User: The target is an RloB domain-containing protein from Vibrio.

Target sequence: MAKKKRVLKESLIFVGEGEAEKAFLLHLKSIYGVGNPKVTPKSAGGKGPNNVIGDALGTLACSGCSKVAALLDTDLPWPVGLTKTAKQKKIPLIGSTPCLEGLLLDILGIKKPASSSACKKLLHLKLSGRETCKESYAEAFSEEVLDQARTKVPELDGIINIIQGK

Starting minibinder: DNSWRFDPKSTIRDADGNTYYTFRRRLSDGRYEARVVRVTKDGEVNSNYMRAILDADGRVISHTPASAQ

This is the structural model for those sequences.
């Protein structure tokens, strides 16, 4: 008779570049979270990819047992050294192109403008409230929309798999 | 004892030459506080780069965003 192994409880800190990323990650957690890992979205406070990846490394340093992932824009080049170190420390870096709102337009199947500014203007029209509030995403980014979109949007699939500990 | 203690096992060195030193102190309720000090390749020190509260098992309960200064 084989003994069952104890299931280790894990935690994951998912660093978003800003408050909008945190809000969207909270929305995804509400749909796809499984409780193990315990997922904690946070905001790095913006200020570009150096700050976001640095925040992820600092967050890993603070925790002895938490895993870390990050969601950040690709409209600015990522620092080579910090990116290399994040990979060595097994911190997934998920890029949203050109920005979060561009990724969100991809999820909705809407042709996205080239600039981050135009992506933000267009996407914010689709939200039912402020982009920094997770409830603003509920109507447009339903479970059905997200489940369908993840088959075509690999960044979304990656985020959901991370949230689910896959 | 609420003294800051250096945790060398948590040290991170990145390929841009920054080093992230972590100090921990035990709180009276059994939780921990962590403080990350970042030192750049040029020797610039940010002594409060990040602060966090951890539970007794070392899971982060809350933390500040990274500070540029």
């Amino acid at each position: 008779m084989a003994k069952k192994k104890r299931v280790l409880k894990e935690s994951l800190i998912f660093v978003g570049e800003g408050e909008a990323e945190k809000a969207f990650l909270l929305h995804l957690k509400s749909i796809y979270g499984v409780g193990n890992p315990k997922v904690t979205p946070k905001s790095a406070g913006g200020k570009g990819p150096n700050n976001v990846i640095g925040d992820a490394l600092g967050t890993l340093a603070c925790s002895g047992c938490s895993k870390v992932a990050a969601l950040l824009d690709t409209d600015l080049p990522w620092p080579v050294g910090l990116t290399k170190t994040a990979k060595q420390k097994k911190i997934p870096l998920i890029g949203s192109t050109p920005c979060l709102e561009g990724l969100l337009l991809d999820i909705l199947g809407i042709k996205k403008p080239a600039s981050s500014s135009a992506c933000k203007k267009l996407l914010h029209l689709k939200l039912s409230g402020r982009e920094t509030c997770k409830e603003s995403y509920a109507e447009a980014f339903s479970e059905e929309v997200l489940d369908q979109a993840r088959t075509k949007v690999p960044e979304l699939d990656g985020i959901i798999n991370i949230i689910q500990g896959k | 004892d609420n003294s800051w203690r250096f945790d060398p096992k948590s040290t991170i060195r990145d390929a841009d030459g920054n080093t992230y030193y972590t100090f921990r102190r035990r709180l009276s309720d059994g939780r921990y506080e962590a403080r990350v000090v970042r030192v750049t390749k040029d020797g610039e020190v940010n002594s409060n780069y990040m602060r966090a509260i951890l539970d007794a098992d070392g899971r982060v309960i809350s933390h500040t965003p990274a500070s540029a200064q």

Expert: All structures and binding changes here are a model's predictions, not measurements.

User: Is the binder variant Thr22Asn + Ala52Glu worth pursuing? Thr22 hydrogen-bonds to the backbone of target Ala61, and Ala52 rests against target Cys62.

Expert: No, it is predicted to bind far worse, with no reliable placement on the target. Glutamate may be too large and charged for the space beside Cys62, though either change could be responsible.

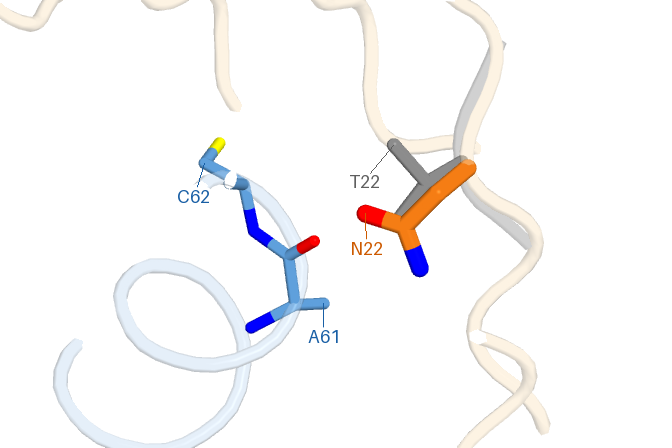
Thr22Asn is overlaid on the earlier pose near target Ala61 and Cys62, with the old side chain gray, the new one orange and target residues blue. The close-ups each come from a single predicted structure, whose polar contacts are dashed; a bond that most other predictions lack is treated as absent in the text.

User: How does Ala15Ser + Ser67Pro affect the favourability of binding? Ala15 touches target Gly81 and hydrogen-bonds through its backbone to target Thr85; Ser67 has no steady contact.

Expert: Predicted favourability goes down, and the pose becomes uncertain. Position 15 may prefer a nonpolar side chain, or proline may distort the binder's tail.

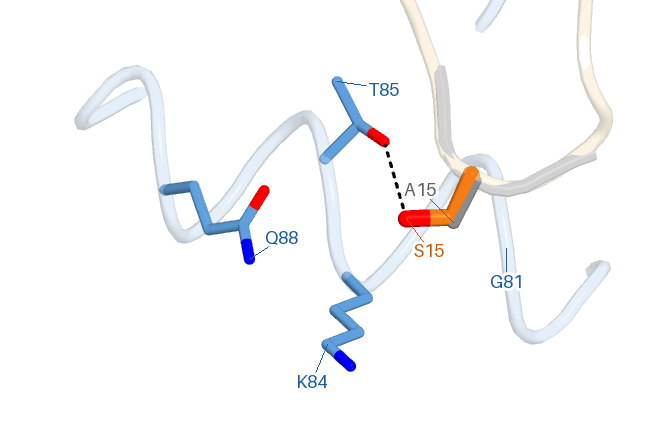
Ala15Ser is shown with target Gly81, Lys84, Thr85 and Gln88.

User: Describe how Asp16Glu + Ala68Pro binds compared with the running best. Asp16 touches target Gly81 and hydrogen-bonds to the target backbone at Gly81 and Leu82; Ala68 has no lasting contact.

Expert: It is predicted to bind more tightly and becomes the running best. Glu16 keeps only the Gly81 hydrogen bond but lies against both residues, while Pro68 grazes target Asn51. Glutamate's extra methylene may improve packing, or proline may steady the tail.

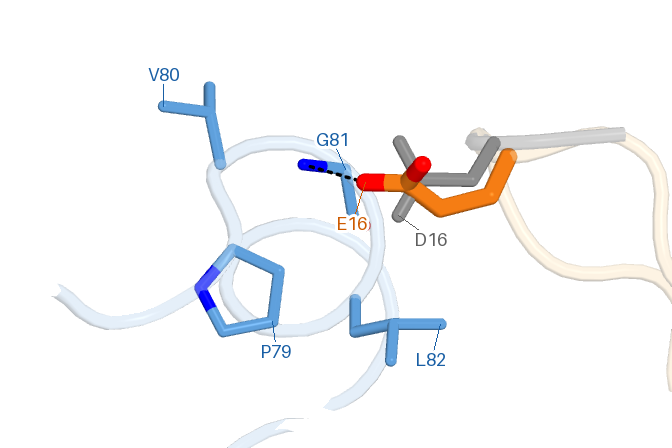
Asp16Glu is shown with target Pro79, Val80, Gly81 and Leu82.

User: Before I order Ala34Phe + Ala56Tyr + Arg59Asp, is it expected to hurt binding? Ala34 touches target Cys62, Arg59 touches target Ser11, and Ala56 has no steady partner.

Expert: Yes, predicted binding suffers badly, and no dependable pose emerges. A ring at strand position 34 may crowd Cys62, although the charge reversal at 59 or the added tyrosine could also matter.

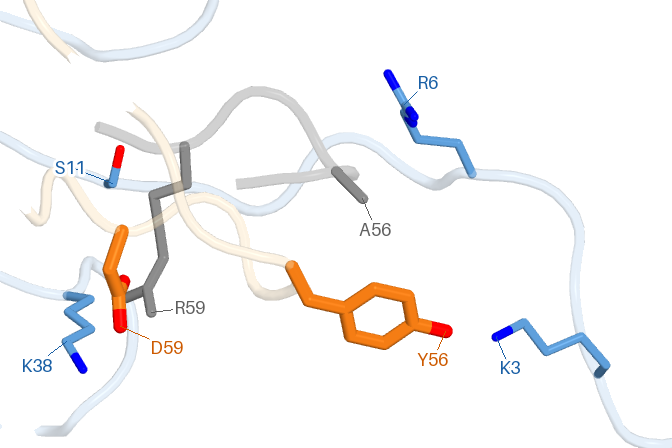
Arg59Asp and Ala56Tyr are overlaid on the earlier pose near target Lys3, Arg6, Ser11 and Lys38.

User: Would Ala15Leu + Arg24Lys + Met50Leu raise or lower predicted binding? Ala15 meets target Gly81 and Thr85, Arg24 hydrogen-bonds to the target backbone at Ala61 and Cys62, and Met50 spans target Asp55, Gly58, Thr59 and Cys62.

Expert: The prediction is a rise, so all three changes carry forward. Leu15 adds contact with target Lys84, Lys24 only brushes Cys62, and Leu50 keeps just Gly58. Binder Thr22 settles against Cys62 as binder Ala52 leaves it, and binder Val36 reaches Gly58. Leu15 may benefit from lysine's hydrocarbon stem, and the sheet may fit the target helix better, but no change is isolated.

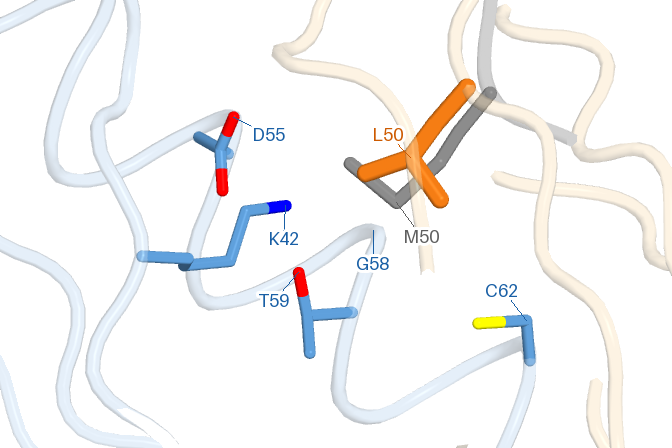
Met50Leu is shown with target Lys42, Asp55, Gly58, Thr59 and Cys62.

User: How should Asp14Val + Glu16Tyr + Lys24Trp rank against the running best? Asp14 touches target Leu82 and Thr85, Glu16 holds target Gly81 and Leu82, and Lys24 skims target Cys62.

Expert: Far below it in predicted binding, with no trustworthy pose. The aromatic rings may be hard to accommodate, or losing both acidic side chains may unsettle this part of the binder.

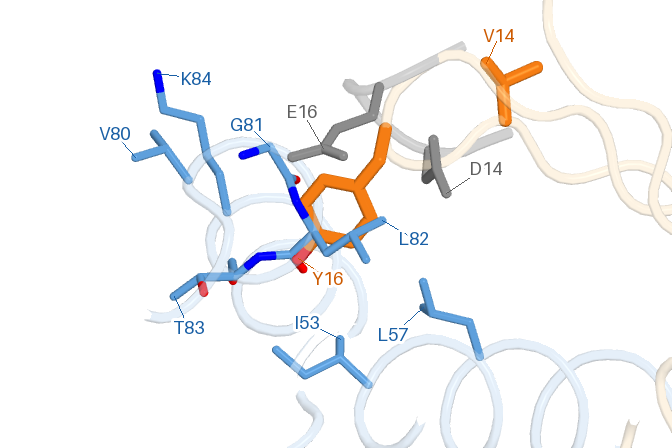
Glu16Tyr and Asp14Val are overlaid on the earlier pose near target Leu57, Gly81, Leu82 and Lys84.

User: Is Arg35Met + Glu44Lys worth pursuing? Neither strand residue has a steady target contact.

Expert: Yes, it is predicted to bind better and becomes the running best. Neither new residue engages the target. Binder Pro68 gains contact with target Lys47, and binder Val60 loses target Ser63, but these shifts do not clearly explain the gain.

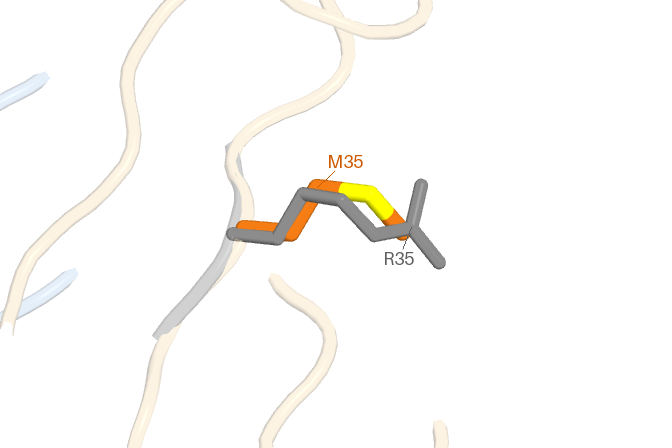
Arg35Met is shown with no target residue close enough to draw.

User: What happens to the favourability of binding with Ile12Lys + Leu54Glu? Ile12 sits against target Leu60 and Ala61, while Leu54 grazes target Cys62 and Ser63.

Expert: It drops sharply in the prediction, and the binder finds no convincing placement. Both changes put charges on nonpolar strand positions, and burying lysine against Leu60 and Ala61 would probably be costly.

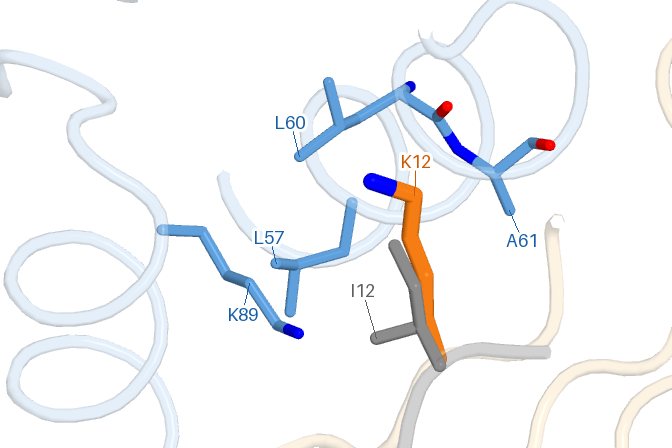
Ile12Lys is overlaid on the earlier pose near target Leu57, Leu60, Ala61 and Lys89.

User: How does Ser10Phe + Val60Phe bind compared with the running best? Ser10 lightly touches target Ala61, and Val60 leans on target Ile13.

Expert: It is predicted to bind more weakly. Phe10 meets target Ala61 and Gly64. Phe60 reaches target Ile13, Thr40, Lys42 and Thr59, and its backbone hydrogen-bonds to target Ser63. The broader contact does not explain the loss, though fitting the rings may strain the loops.

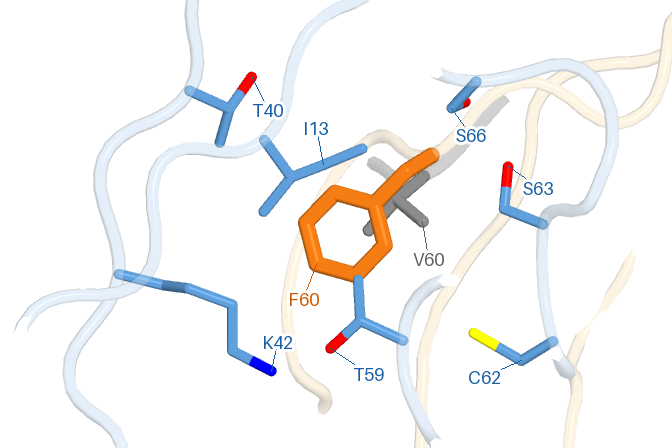
Val60Phe is shown with target Ile13, Thr40, Lys42, Thr59 and Ser63.

User: Before Asp14Tyr + His63Gln goes on the order sheet, is it predicted to hurt binding? Asp14 lies against target Leu82 and Thr85, and His63 touches and hydrogen-bonds to target Lys42.

Expert: Yes, modelled binding suffers greatly, leaving the pose unresolved. Tyrosine may not fit where the short aspartate sits, and glutamine may be a poor substitute for the histidine ring.

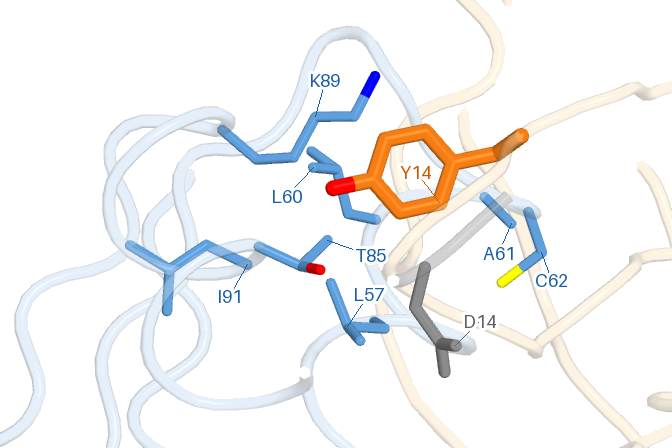
Asp14Tyr is overlaid on the earlier pose near target Leu57, Leu60, Thr85 and Lys89.

User: Would Glu16Met + Ala66Lys raise or lower modelled binding? Glu16 hydrogen-bonds to the backbone of target Gly81, and Ala66 touches target Asp55 and makes a backbone hydrogen bond to it.

Expert: It is expected to lower it. Met16 touches target Pro79, Gly81 and Leu82 without a hydrogen bond. Lys66 trades its backbone bond for a salt bridge to Asp55 and a hydrogen bond to target Asn51. Meanwhile, binder His63 loses its hydrogen bond to target Lys42, and binder Pro65 and Pro68 leave target Ala44 and Lys47. The salt bridge may come at the price of displacing the tail.

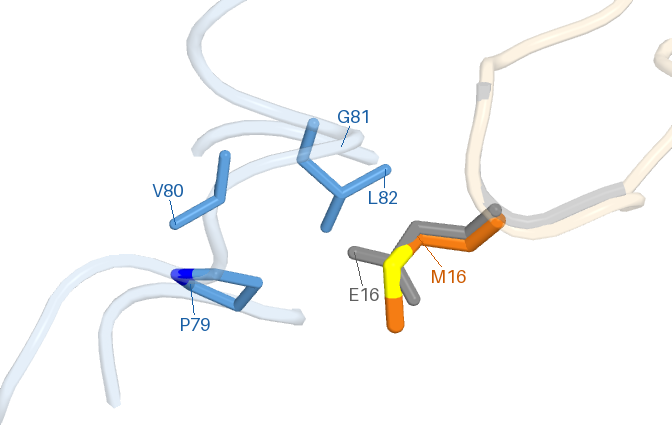
Glu16Met is shown with target Pro79, Val80, Gly81 and Leu82.

User: Where does Ala34Tyr + Val36Gln + Leu50Thr rank? Ala34 brushes target Cys62, Val36 covers target Gly58 and Cys62, and Leu50 also meets Gly58.

Expert: Far below the running best in predicted binding, without a reliable pose. Glycine leaves a shallow patch on the target helix that probably suits aliphatic side chains better than polar ones. A ring at 34 may again add crowding.

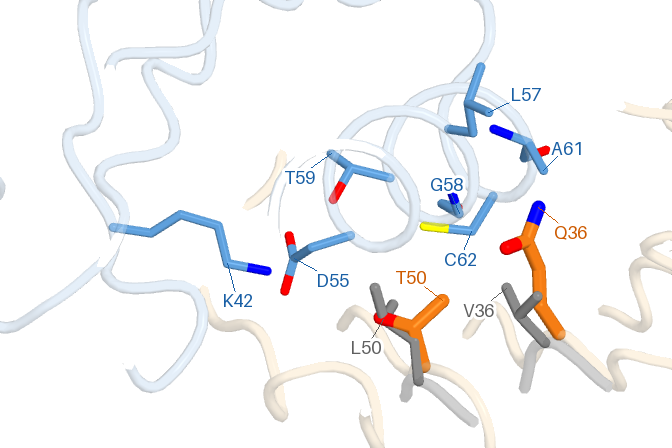
Leu50Thr and Val36Gln are overlaid on the earlier pose near target Asp55, Gly58, Thr59 and Cys62.

User: Is Leu15Asn + Tyr49Leu + Arg59Asn worth pursuing? Leu15 meets target Gly81, Lys84 and Thr85. Tyr49 and Arg59 hydrogen-bond to the target backbone at Gly54 and Lys9 respectively, and Arg59 touches target Ser11.

Expert: No, it is predicted to bind worse. Asn15 adds a hydrogen bond to target Gln88, but Leu49 and Asn59 merely touch Gly54 and Ser11. Binder Thr22 and Ala66 also lose their hydrogen bonds to target Ala61 and Asp55. These losses plausibly outweigh the gain.

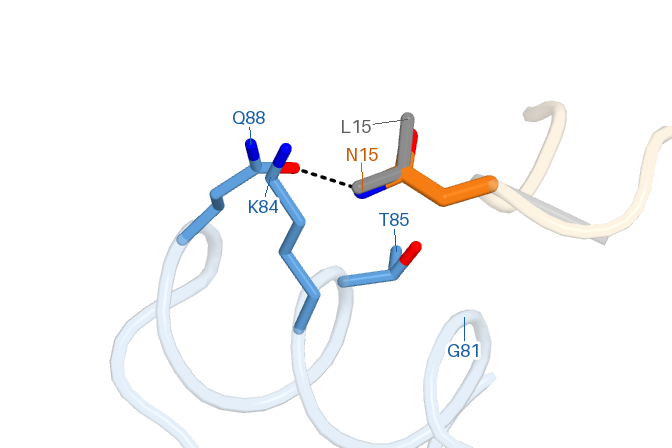
Leu15Asn is shown with target Gly81, Lys84, Thr85 and Gln88.

User: How is the favourability of binding affected by Leu15Ala + Leu50Tyr? Leu15 rests on target Gly81 and Lys84, and Leu50 on target Gly58.

Expert: Computed favourability falls steeply. Tyr50 hydrogen-bonds to target Lys42 and Thr59 and covers target Gly58, Thr59 and Cys62. However, Ala15 leaves Gly81, binder Glu16 loses its hydrogen bond there, and binder Asp14 and Glu16 part from target Leu82. A larger residue at 50 and a smaller one at 15 may together tip this loop away.

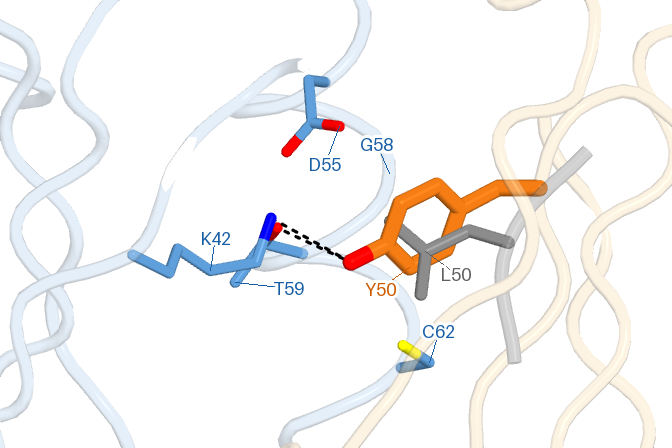
Leu50Tyr is shown with target Lys42, Asp55, Gly58, Thr59 and Cys62.

User: Describe how Leu15Ala + Glu16Tyr + Arg59Asn binds compared with the running best. Leu15 touches target Gly81 and Lys84, Glu16 meets target Gly81 and Leu82, and Arg59 engages target Lys9 and Ser11.

Expert: It is predicted to bind much more weakly. Tyr16 adds contact with target Pro79 and hydrogen-bonds to the target backbone at Val80 and Gly81. But Ala15 loses Lys84, Asn59 only skims Ser11, and binder Gly58 loses its backbone bond to target Ser63. The shorter side chains may loosen separate edges of the interface, though tyrosine could contribute.

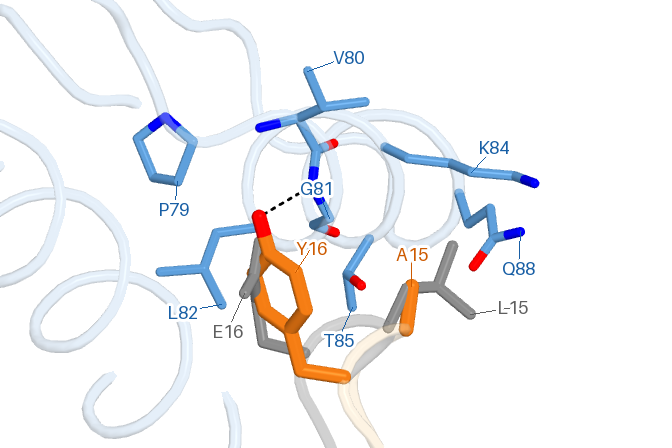
Glu16Tyr and Leu15Ala are shown with target Pro79, Val80, Gly81, Leu82, Lys84 and Thr85.

User: Before I order Asp14His + Glu16Lys, is binding expected to suffer? Asp14 touches target Leu82 and Thr85, and Glu16 hydrogen-bonds to target Gly81.

Expert: Yes, severely in the prediction. The binder adopts a different pose in which neither new residue has a steady contact. Gly81 lies near the start of a target helix, where exposed backbone amides generally favour acidic partners, so losing negative charge is a plausible cause.

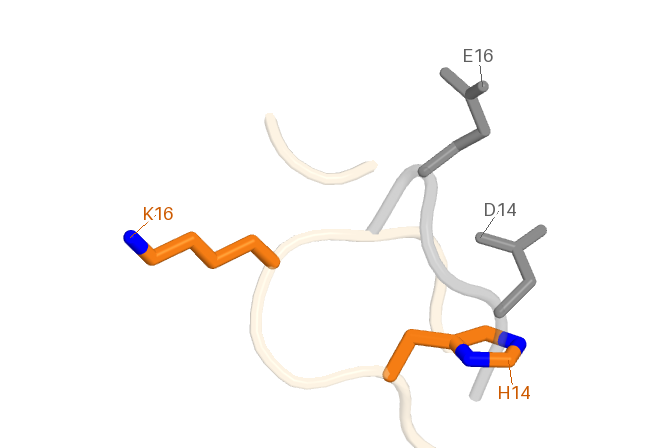
Glu16Lys and Asp14His are shown with the old binder overlaid on the new pose and no target residue close enough to draw.

User: Would Ile12Val + Tyr49Arg raise or lower predicted binding? Ile12 contacts target Leu60 and Ala61, and Tyr49 lies on target Gly54 and hydrogen-bonds to its backbone.

Expert: Lower it, according to the prediction. Val12 keeps only Ala61, and Arg49 has no steady contact. Binder Arg38 gains a hydrogen bond to the backbone of target Asn50, while binder Thr22 loses its bond to Ala61. Poorer coverage of the helix at 12 and 49 is a likely reason.

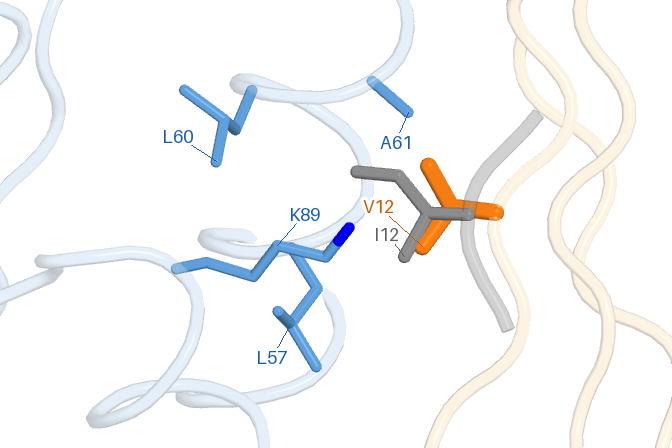
Ile12Val is shown with target Leu57, Leu60, Ala61 and Lys89.

User: How should Tyr49Phe + Pro68Ala be ranked? Tyr49 hydrogen-bonds to target Gly54, and Pro68 rests against target Lys47.

Expert: Below the running best in predicted binding. Phe49 still touches Gly54 but lacks the hydroxyl for the hydrogen bond, and Ala68 loses Lys47. Either loss could account for the decline, despite a new contact between binder Arg59 and target Cys65.

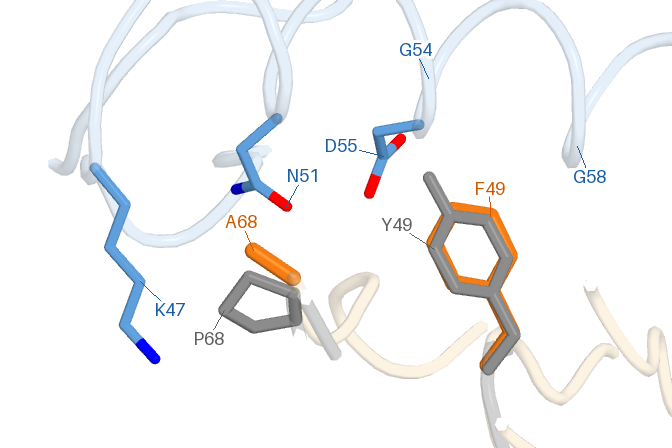
Tyr49Phe and Pro68Ala are shown with target Lys47, Asn51, Gly54, Asp55 and Gly58.

User: Which design is best overall?

Expert: The one carrying Ala15Leu + Asp16Glu + Arg24Lys + Arg35Met + Glu44Lys + Met50Leu + Ala68Pro, which has a confidently modelled interface and is predicted to bind far better than the start.

Its sequence: DNSWRFDPKSTIRDLEGNTYYTFKRRLSDGRYEAMVVRVTKDGKVNSNYLRAILDADGRVISHTPASPQ

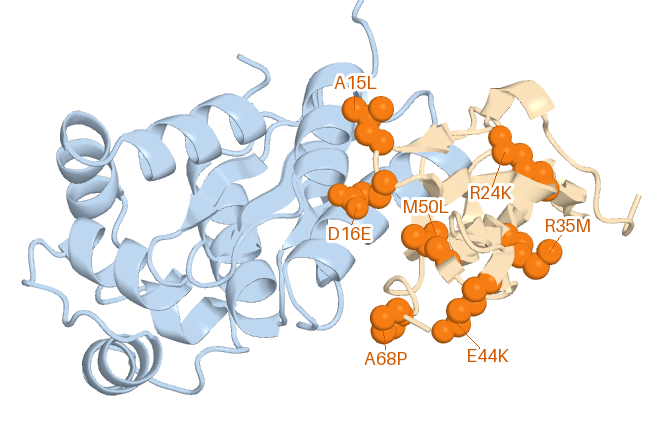
The whole complex shows the target in pale blue and the binder in pale orange, with side chains that differ from the start as orange spheres.

User: What does this target want from a binder?

Expert: Since the changes come in groups, individual preferences are inferences. Along the target helix from Gly54 to Cys62, the predictions favour aliphatic binder residues at Ile12, Val36 and Leu50, a ring at Tyr20, and hydroxyls at Thr22 and Tyr49 that reach the target backbone.

Against target Gly81 to Thr85, they favour the binder's short Asp14, nonpolar Leu15 and acidic Glu16. Toward the binder's tail, they favour a long Arg59 reaching target Lys9, a compact Val60 on target Ile13, His63 hydrogen-bonded to target Lys42, a small Ala66 at target Asp55, and Pro68 against target Lys47.

They disfavour variants with charges at binder positions 12, 52 or 54, polar residues at 15, 36 or 50, aromatic rings at 16, 34, 50 or 60, or replacements for Asp14 or Tyr49. Extra contacts at one spot often fail to improve predicted binding when established contacts elsewhere are lost.